The surface that this nanobody covered on Toxoplasma gondii catalase combined a largely hydrophobic patch of helices with a neighbouring loop rich in aromatic residues. All structures and outcomes here were computed, and none was tested by experiment.

Target sequence: MYNQNSIDWFPPHFFRQDFEQPGNFYRTVLSEPEREALIGNIAEHLRQARRDIQERQVKIFYKCDPEYGERVARAIGLPTAACYPAKM

Starting nanobody: EVQLVESGGGLVQAGGFLRLSCELRGSSVLLNIMAWFRQAPGKEREFVAGMFFYTSYAEFVKGRFTISRDNAKSTVYLQMSSLKPEDTAIYFCARSSSPFFGYLSESDFYWGRGTQVTVSS

Co-folded model of the target and the binder:
Amino acid sequence: MYNQNSIDWFPPHFFRQDFEQPGNFYRTVLSEPEREALIGNIAEHLRQARRDIQERQVKIFYKCDPEYGERVARAIGLPTAACYPAKM
Amino acid sequence: EVQLVESGGGLVQAGGFLRLSCELRGSSVLLNIMAWFRQAPGKEREFVAGMFFYTSYAEFVKGRFTISRDNAKSTVYLQMSSLKPEDTAIYFCARSSSPFFGYLSESDFYWGRGTQVTVSS
């Protein structure tokens, strides 16, 4: 029997909560065609995830760069308001 | 179709160096998490180095290996120096096109065929 969440093998040190470096990569290292392709790749995989995971991810992308997060949200069919942190 | 082609492995004496290459066909190395893993006989595959918006190295590397990429050639490299007999393994190039935040599972990676590195004493 196979469980989609039963194998947690993660690469050490690959995904950090440091938002500056991914934001800079998006803004300055990638060209616009590469940004568009990256958004497409993210959306392809993220559409398959549960809604709560999708919402968490778009907020992270938005912390990296507002445009980045909004493009991901649009690409997976979430409203761009989903990018913003909850006020409280 | 996305393919990974490793090369550059071989036999080298301890203290020596090698440069491994991995060409990514069908996608850009900038659009993928690119990583090197290794597997010694009778052991599980283990992470060596990875690269996307920054680089990461396994602790055992201790500055001896450097990952880099050449976007024009769609290639990543692993420059290996100060090689030890315990570095003997098949080295695999791997990529994932799931570049979102969180942990990755084994099923998120696509694997090359590997290239043998043998370090003699």
């Amino acid at each position: 029997m196979y469980n989609q969440n039963s194998i947690d093998w993660f690469p050490p040190h690959f995904f950090r909560q440091d938002f500056e470096q991914p934001g800079n990569f998006y803004r300055t290292v990638l060209s616009e065609p590469e940004r568009e392709a990256l958004i497409g790749n993210i959306a392809e995989h993220l559409r398959q995830a549960r809604r709560d995971i999708q919402e968490r991810q778009v907020k992270i992308f938005y912390k990296c760069d507002p445009e980045y997060g909004e493009r991901v949200a649009r690409a997976i069919g979430l409203p761009t308001a989903a990018c913003y942190p909850a006020k409280m | 179709e996305v393919q990974l082609v490793e090369s550059g492995g071989g036999l080298v004496q301890a203290g020596g160096f090698l440069r491994l290459s991995c060409e990514l066909r069908g996608s850009s190395v900038l659009l993928n998490i690119m990583a090197w893993f290794r597997q010694a006989p009778g052991k599980e595959r283990e992470f060596v180095a990875g690269m996307f918006f920054y680089t990461s190295y396994a602790e055992f590397v201790k500055g001896r290996f450097t990952i880099s990429r050449d976007n024009a050639k769609s290639t990543v490299y692993l420059q290996m120096s100060s090689l030890k007999p315990e570095d003997t393994a098949i080295y695999f190039c791997a990529r994932s096109s799931s570049p979102f935040f969180g942990y990755l599972s084994e099923s998120d990676f696509y694997w090359g065929r590997g290239t043998q590195v043998t370090v003699s004493s």

Residues are numbered sequentially along each chain, without an antibody scheme. Initially, the binder's CDR1 rested against target F25, L30 and L38, its CDR2 spanned target F14 and F25, and its CDR3 reached target H45, Q57 and F61. Each design was built on and compared with the template, the best sequence up to that point.

Incorporating I33L in CDR1 and F101H in CDR3 was predicted to reduce affinity. L33 gained packing on target W9, but H101 kept only a backbone hydrogen bond to target Q57, giving up P22, I60, F61 and C64, and the pose shifted. Histidine may have been too polar for that pocket, although neither substitution was tested alone.

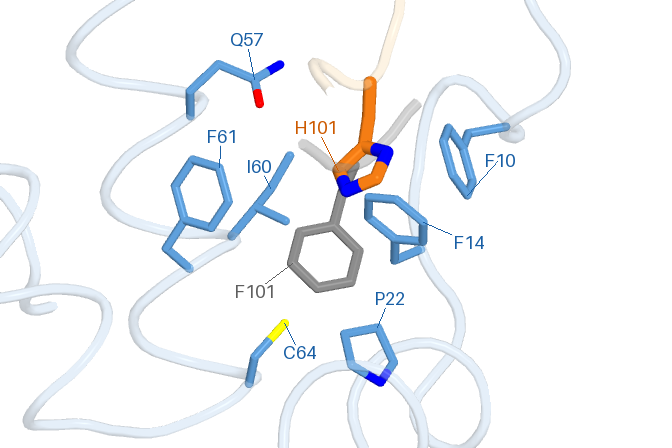
F101H near target P22, I60 and F61, with the old side chain gray, the new one orange and target residues blue. Only one of the repeated predictions is pictured each time, with dashes for its possible hydrogen bonds; some don't hold up in repeat predictions, and the text doesn't count them.

The prediction for F52K with S56T, both in CDR2, was much weaker binding. F52 had lain against target F25, and S56 against target H13 and F14, but the variant could not be placed reliably. A charge on an aromatic patch was a plausible cause.

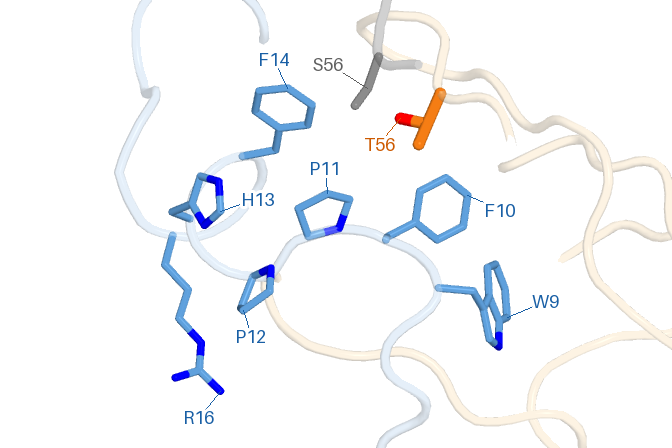
S56T beside target H13 and F14.

By the model's reckoning, the Y54F and F101R variant bound more weakly than the template. Without its hydroxyl, CDR2 residue 54 lost a hydrogen bond to the target's F14 backbone, though it packed on target P11 and F14. R101 only grazed target Q57 in a shifted pose, again suggesting that the pocket preferred a nonpolar ring.

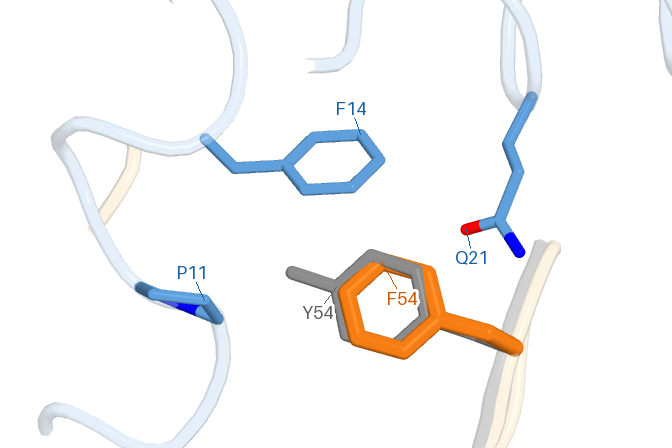
Y54F near target P11, F14 and Q21, with the old binder laid onto the new pose.

L31V in CDR1 with Y54N gave a likely tighter binder, which became the template. V31 kept target E34 and L38, released A37 and formed a backbone hydrogen bond to target N41. N54 made only light contacts, but its neighbour F53 gained packing and a backbone hydrogen bond with target Q21. The smaller side chains may have let both loops settle closer.

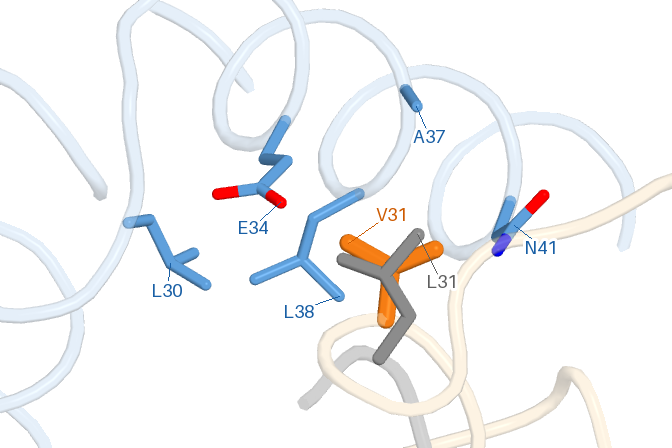
L31V among target E34, A37, L38 and N41.

The computed binding outlook for F53L in CDR2 with Y103W in CDR3 was strongly negative. F53 had contacted target F10, Q21, P22 and F25, whereas Y103 had merely brushed target Y2 and D8. No dependable pose emerged, perhaps because leucine could not replace the broad ring.

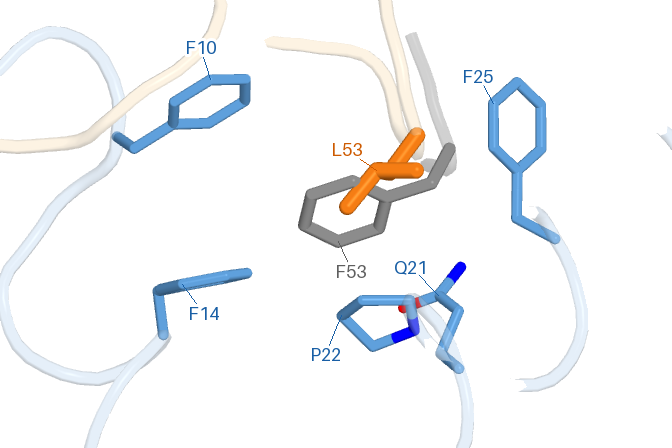
F53L near target F10, Q21, P22 and F25.

With F53G and the CDR3 substitution E106I, the modelled grip loosened sharply. I106 reached target W9 where glutamate had made no lasting contact, and binder N54 gained a hydrogen bond to target Q21. Yet G53 scarcely met target F25, and binder L104 lost target F10. The gains apparently could not repay the missing aromatic packing.

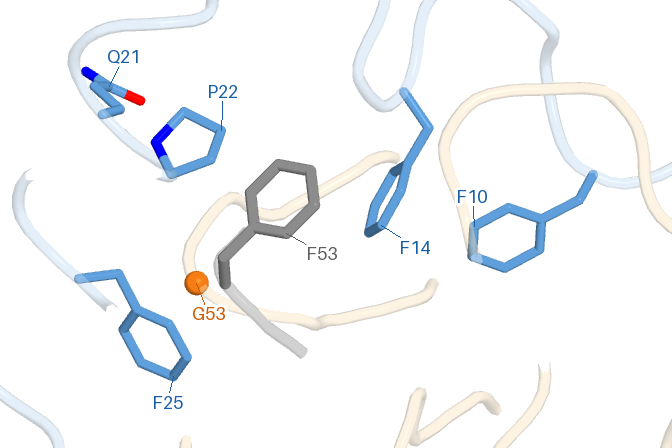
F53G with target Q21, P22 and F25.

Incorporating I33Y in CDR1 and P99L in CDR3 was predicted to boost affinity, and both were carried forward. Residue 33 went from packing on target W9 and F10 to skimming W9, while residue 99 moved from target I42 to L38. Leucine may have suited that hydrophobic helix face, but the contacts did not clearly explain the gain.

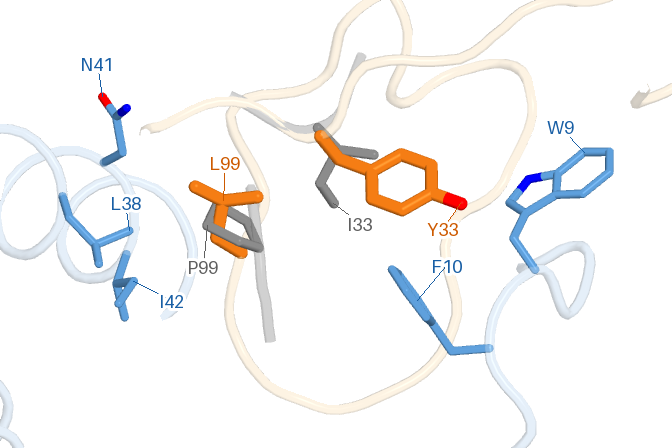
P99L and I33Y with target W9, F10, L38 and I42.

On the next prediction, S98G with Y103F, both in CDR3, made binding weaker. Glycine surrendered most of serine's contact with target H45, and F103 left target S6 and D8 for Y2. Either a floppier loop or the loss of a hydroxyl near polar residues could have been responsible.

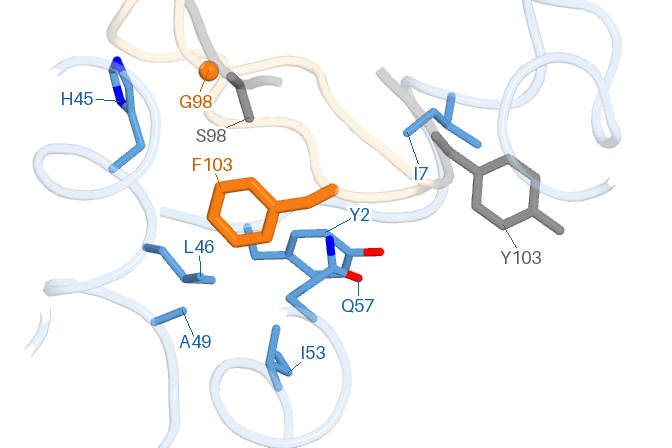
Y103F and S98G near target Y2 and H45, with the old binder laid onto the new pose.

The model rated V31L with N54Y, which restored two starting residues, far weaker than the template. Y54 hydrogen-bonded to the target's D18 backbone, but L31 lost target E34 and N41. In the shifted pose, binder F52 also lost target L38 and binder F53 lost target Q21, suggesting that extra bulk displaced useful neighbours.

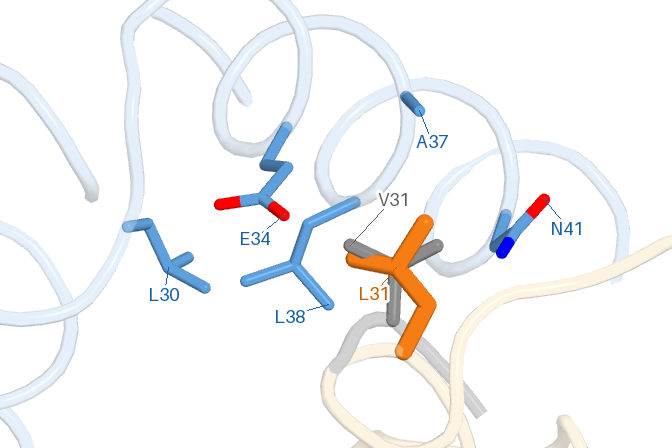
V31L beside target E34, L38 and N41.

F53N with E106P gave what was likely a much looser binder, with no trustworthy pose. E106 had held no stable contact, while F53 had covered target Q21, P22 and F25. Losing the ring was again the likelier cause, though proline could also have distorted CDR3.

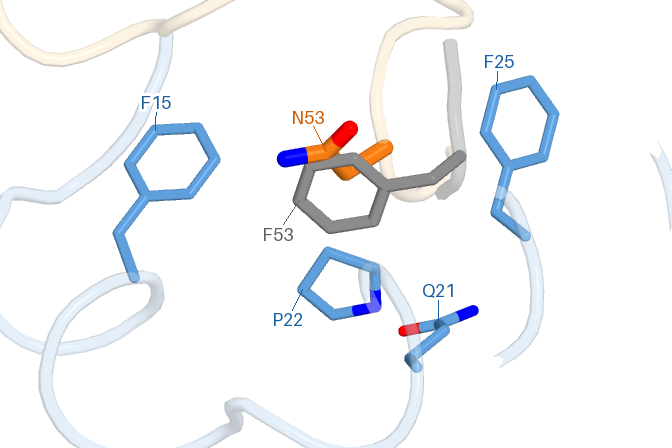
F53N near target Q21, P22 and F25, with the variant laid onto the earlier design's pose.

For V31I with Y103R, the predicted binding outlook was neutral, and the template stayed. I31 preserved valine's contacts, including the hydrogen bond to target N41, and added target A37. R103 exchanged packing on target S6 and D8 for glancing contacts along that loop. Both changes may have been tolerated, or their effects may have cancelled.

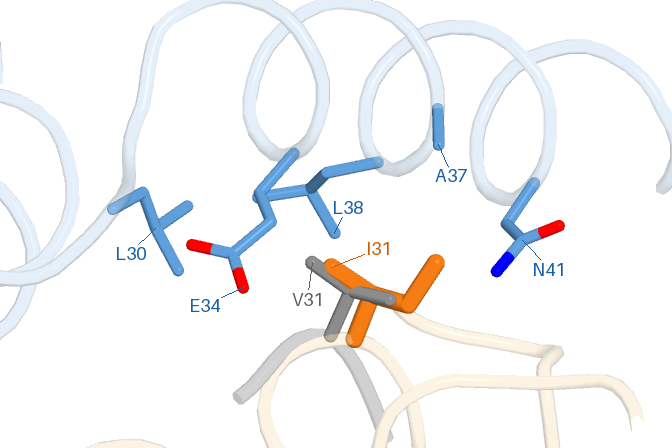
V31I among target E34, A37, L38 and N41.

With V31L alone, the computed grip loosened greatly. Leucine still lay against target E34 and L38, but the backbone hydrogen bond to target N41 vanished. Isoleucine, equal in size, had kept that bond, so shape probably mattered more than bulk. Valine and isoleucine both branch at the beta carbon, which may have positioned the backbone for bonding.

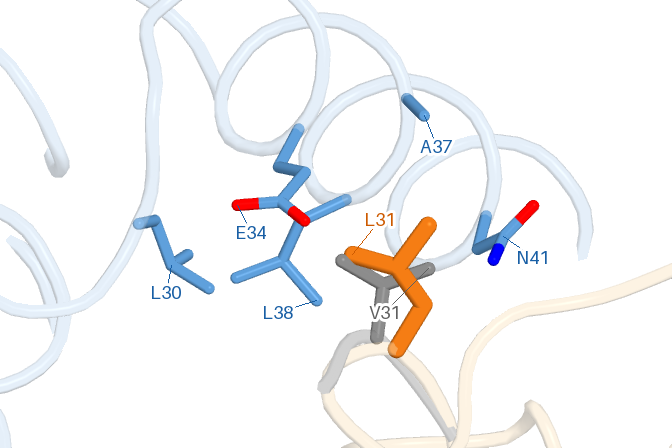
V31L with target E34, L38 and N41.

Introducing F52K alone was predicted to cut affinity severely. Phenylalanine had bridged target F25 and L38, and with lysine the model found no convincing placement. This substitution was therefore damaging without S56T, presumably because it replaced hydrophobic packing with a charge that was costly to bury.

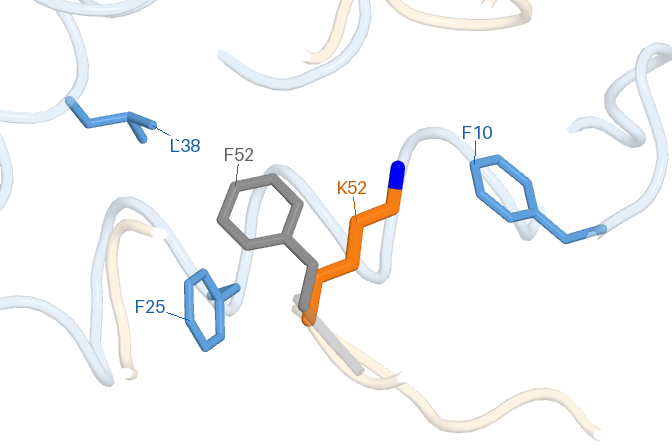
F52K near target F10, F25 and L38.

As modelled, Y33E made binding much weaker. Tyrosine had only brushed target W9, yet the variant had no reliable pose. So light a contact did not explain the loss, though a carboxylate may have been unwelcome in these aromatic surroundings.

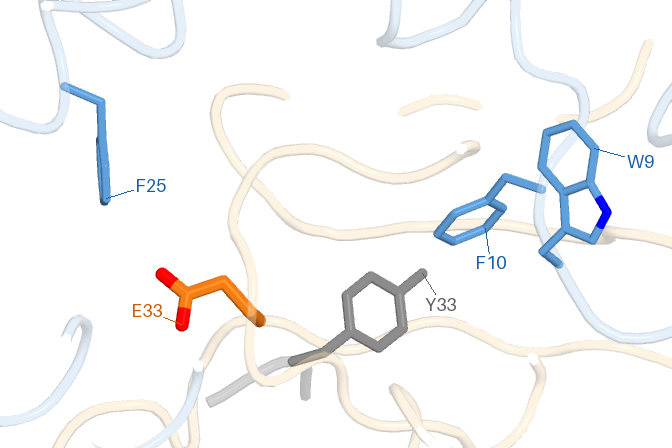
Y33E beside target W9, F10 and F25.

By the model's estimate, the CDR3 pair Y103W and L104R bound far more weakly than the template. W103 found target F10 and a backbone hydrogen bond to target S6. R104, however, lost leucine's packing on target W9 and its backbone pairing with target I7, which may have anchored that target loop.

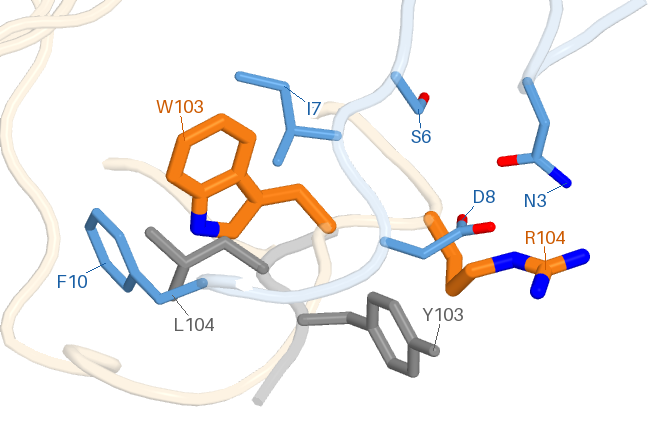
Y103W and L104R near target S6, I7 and F10, with the old binder laid onto the new pose.

N32G in CDR1 yielded a likely looser binder. Only a faint contact with target N41 disappeared locally, but the effects spread: binder S97 lost target N41, L99 slid from target L38 to I42, and Y103 lost target D8. Although V31 gained target A37, asparagine seemed to have helped hold the loops in place.

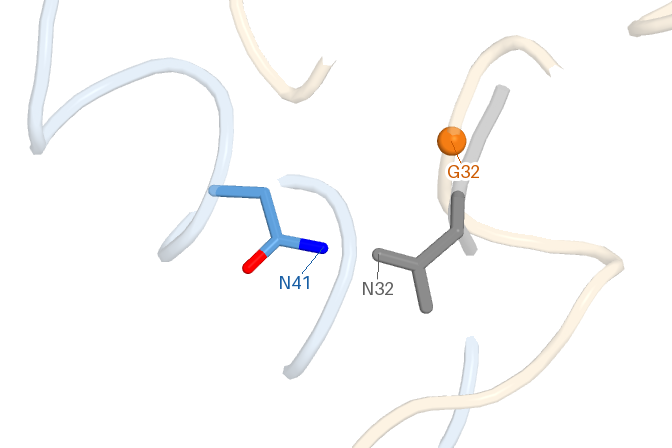
N32G beside target N41.

The predicted binding outlook for S98R in CDR3 was positive, and this design became the template. Both serine and arginine rested on target H45, so no new partner explained the gain. The longer side chain may have covered the histidine ring more fully.

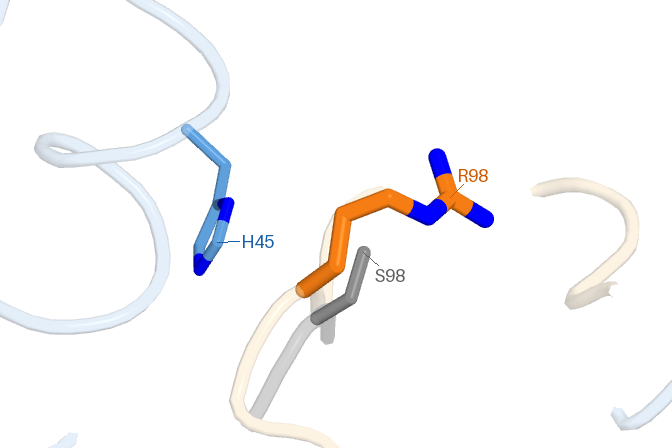
S98R beside target H45.

With Y33R and F52Y, the modelled grip slackened drastically. Y33 had packed against target W9, and F52 against target W9, F25 and L38, but the variant could not be positioned with confidence. Both substitutions added polarity to a hydrophobic cluster, and either might have disrupted it.

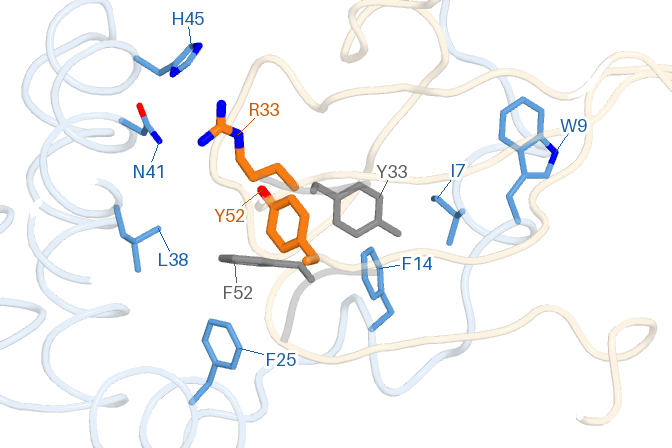
F52Y and Y33R among target W9, F25 and L38.

Incorporating R98D was expected to reduce affinity. Aspartate still touched target H45, so the contacts alone gave no explanation. Its shorter reach or negative charge may have suited the site less well than arginine.

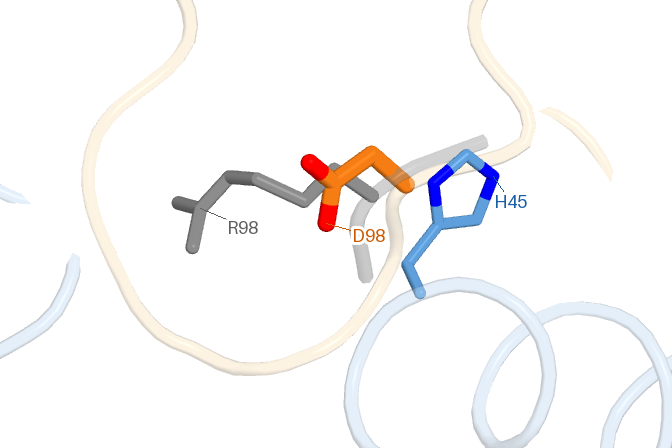
R98D beside target H45.

The best design overall carried L31V, I33Y, Y54N, S98R and P99L. It had a confidently modelled interface and was predicted to bind far better than the starting nanobody.

Final sequence: EVQLVESGGGLVQAGGFLRLSCELRGSSVLVNYMAWFRQAPGKEREFVAGMFFNTSYAEFVKGRFTISRDNAKSTVYLQMSSLKPEDTAIYFCARSSRLFFGYLSESDFYWGRGTQVTVSS

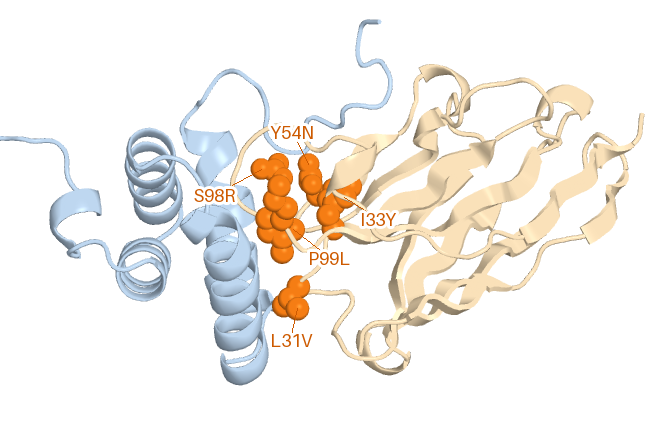
The final complex, with the target pale blue, the binder pale orange and side chains changed from the start as orange spheres.

The predictions favored a binder with an aromatic core: F52 and F53 around target W9 and F25, and F100 and F101 around target F61, although F100 was never varied. They preferred beta-branched valine or isoleucine at binder position 31, with its backbone bonded to target N41, and arginine at 98 against target H45. Binder N32 appeared to support the loops, and L104 to secure target I7 and W9. Binder Y33, N54 and L99 belonged to favorable pairs, though their separate shares in those gains remained unknown.

The predictions disfavored leucine at binder position 31, charge at 33 or 52, glycine at 32 and aspartate at 98. Every design that replaced F53 or F101 also fared worse, always alongside a second substitution. Overall, they favored keeping the aromatic packing and backbone hydrogen bonds intact while adjusting the side chains around them.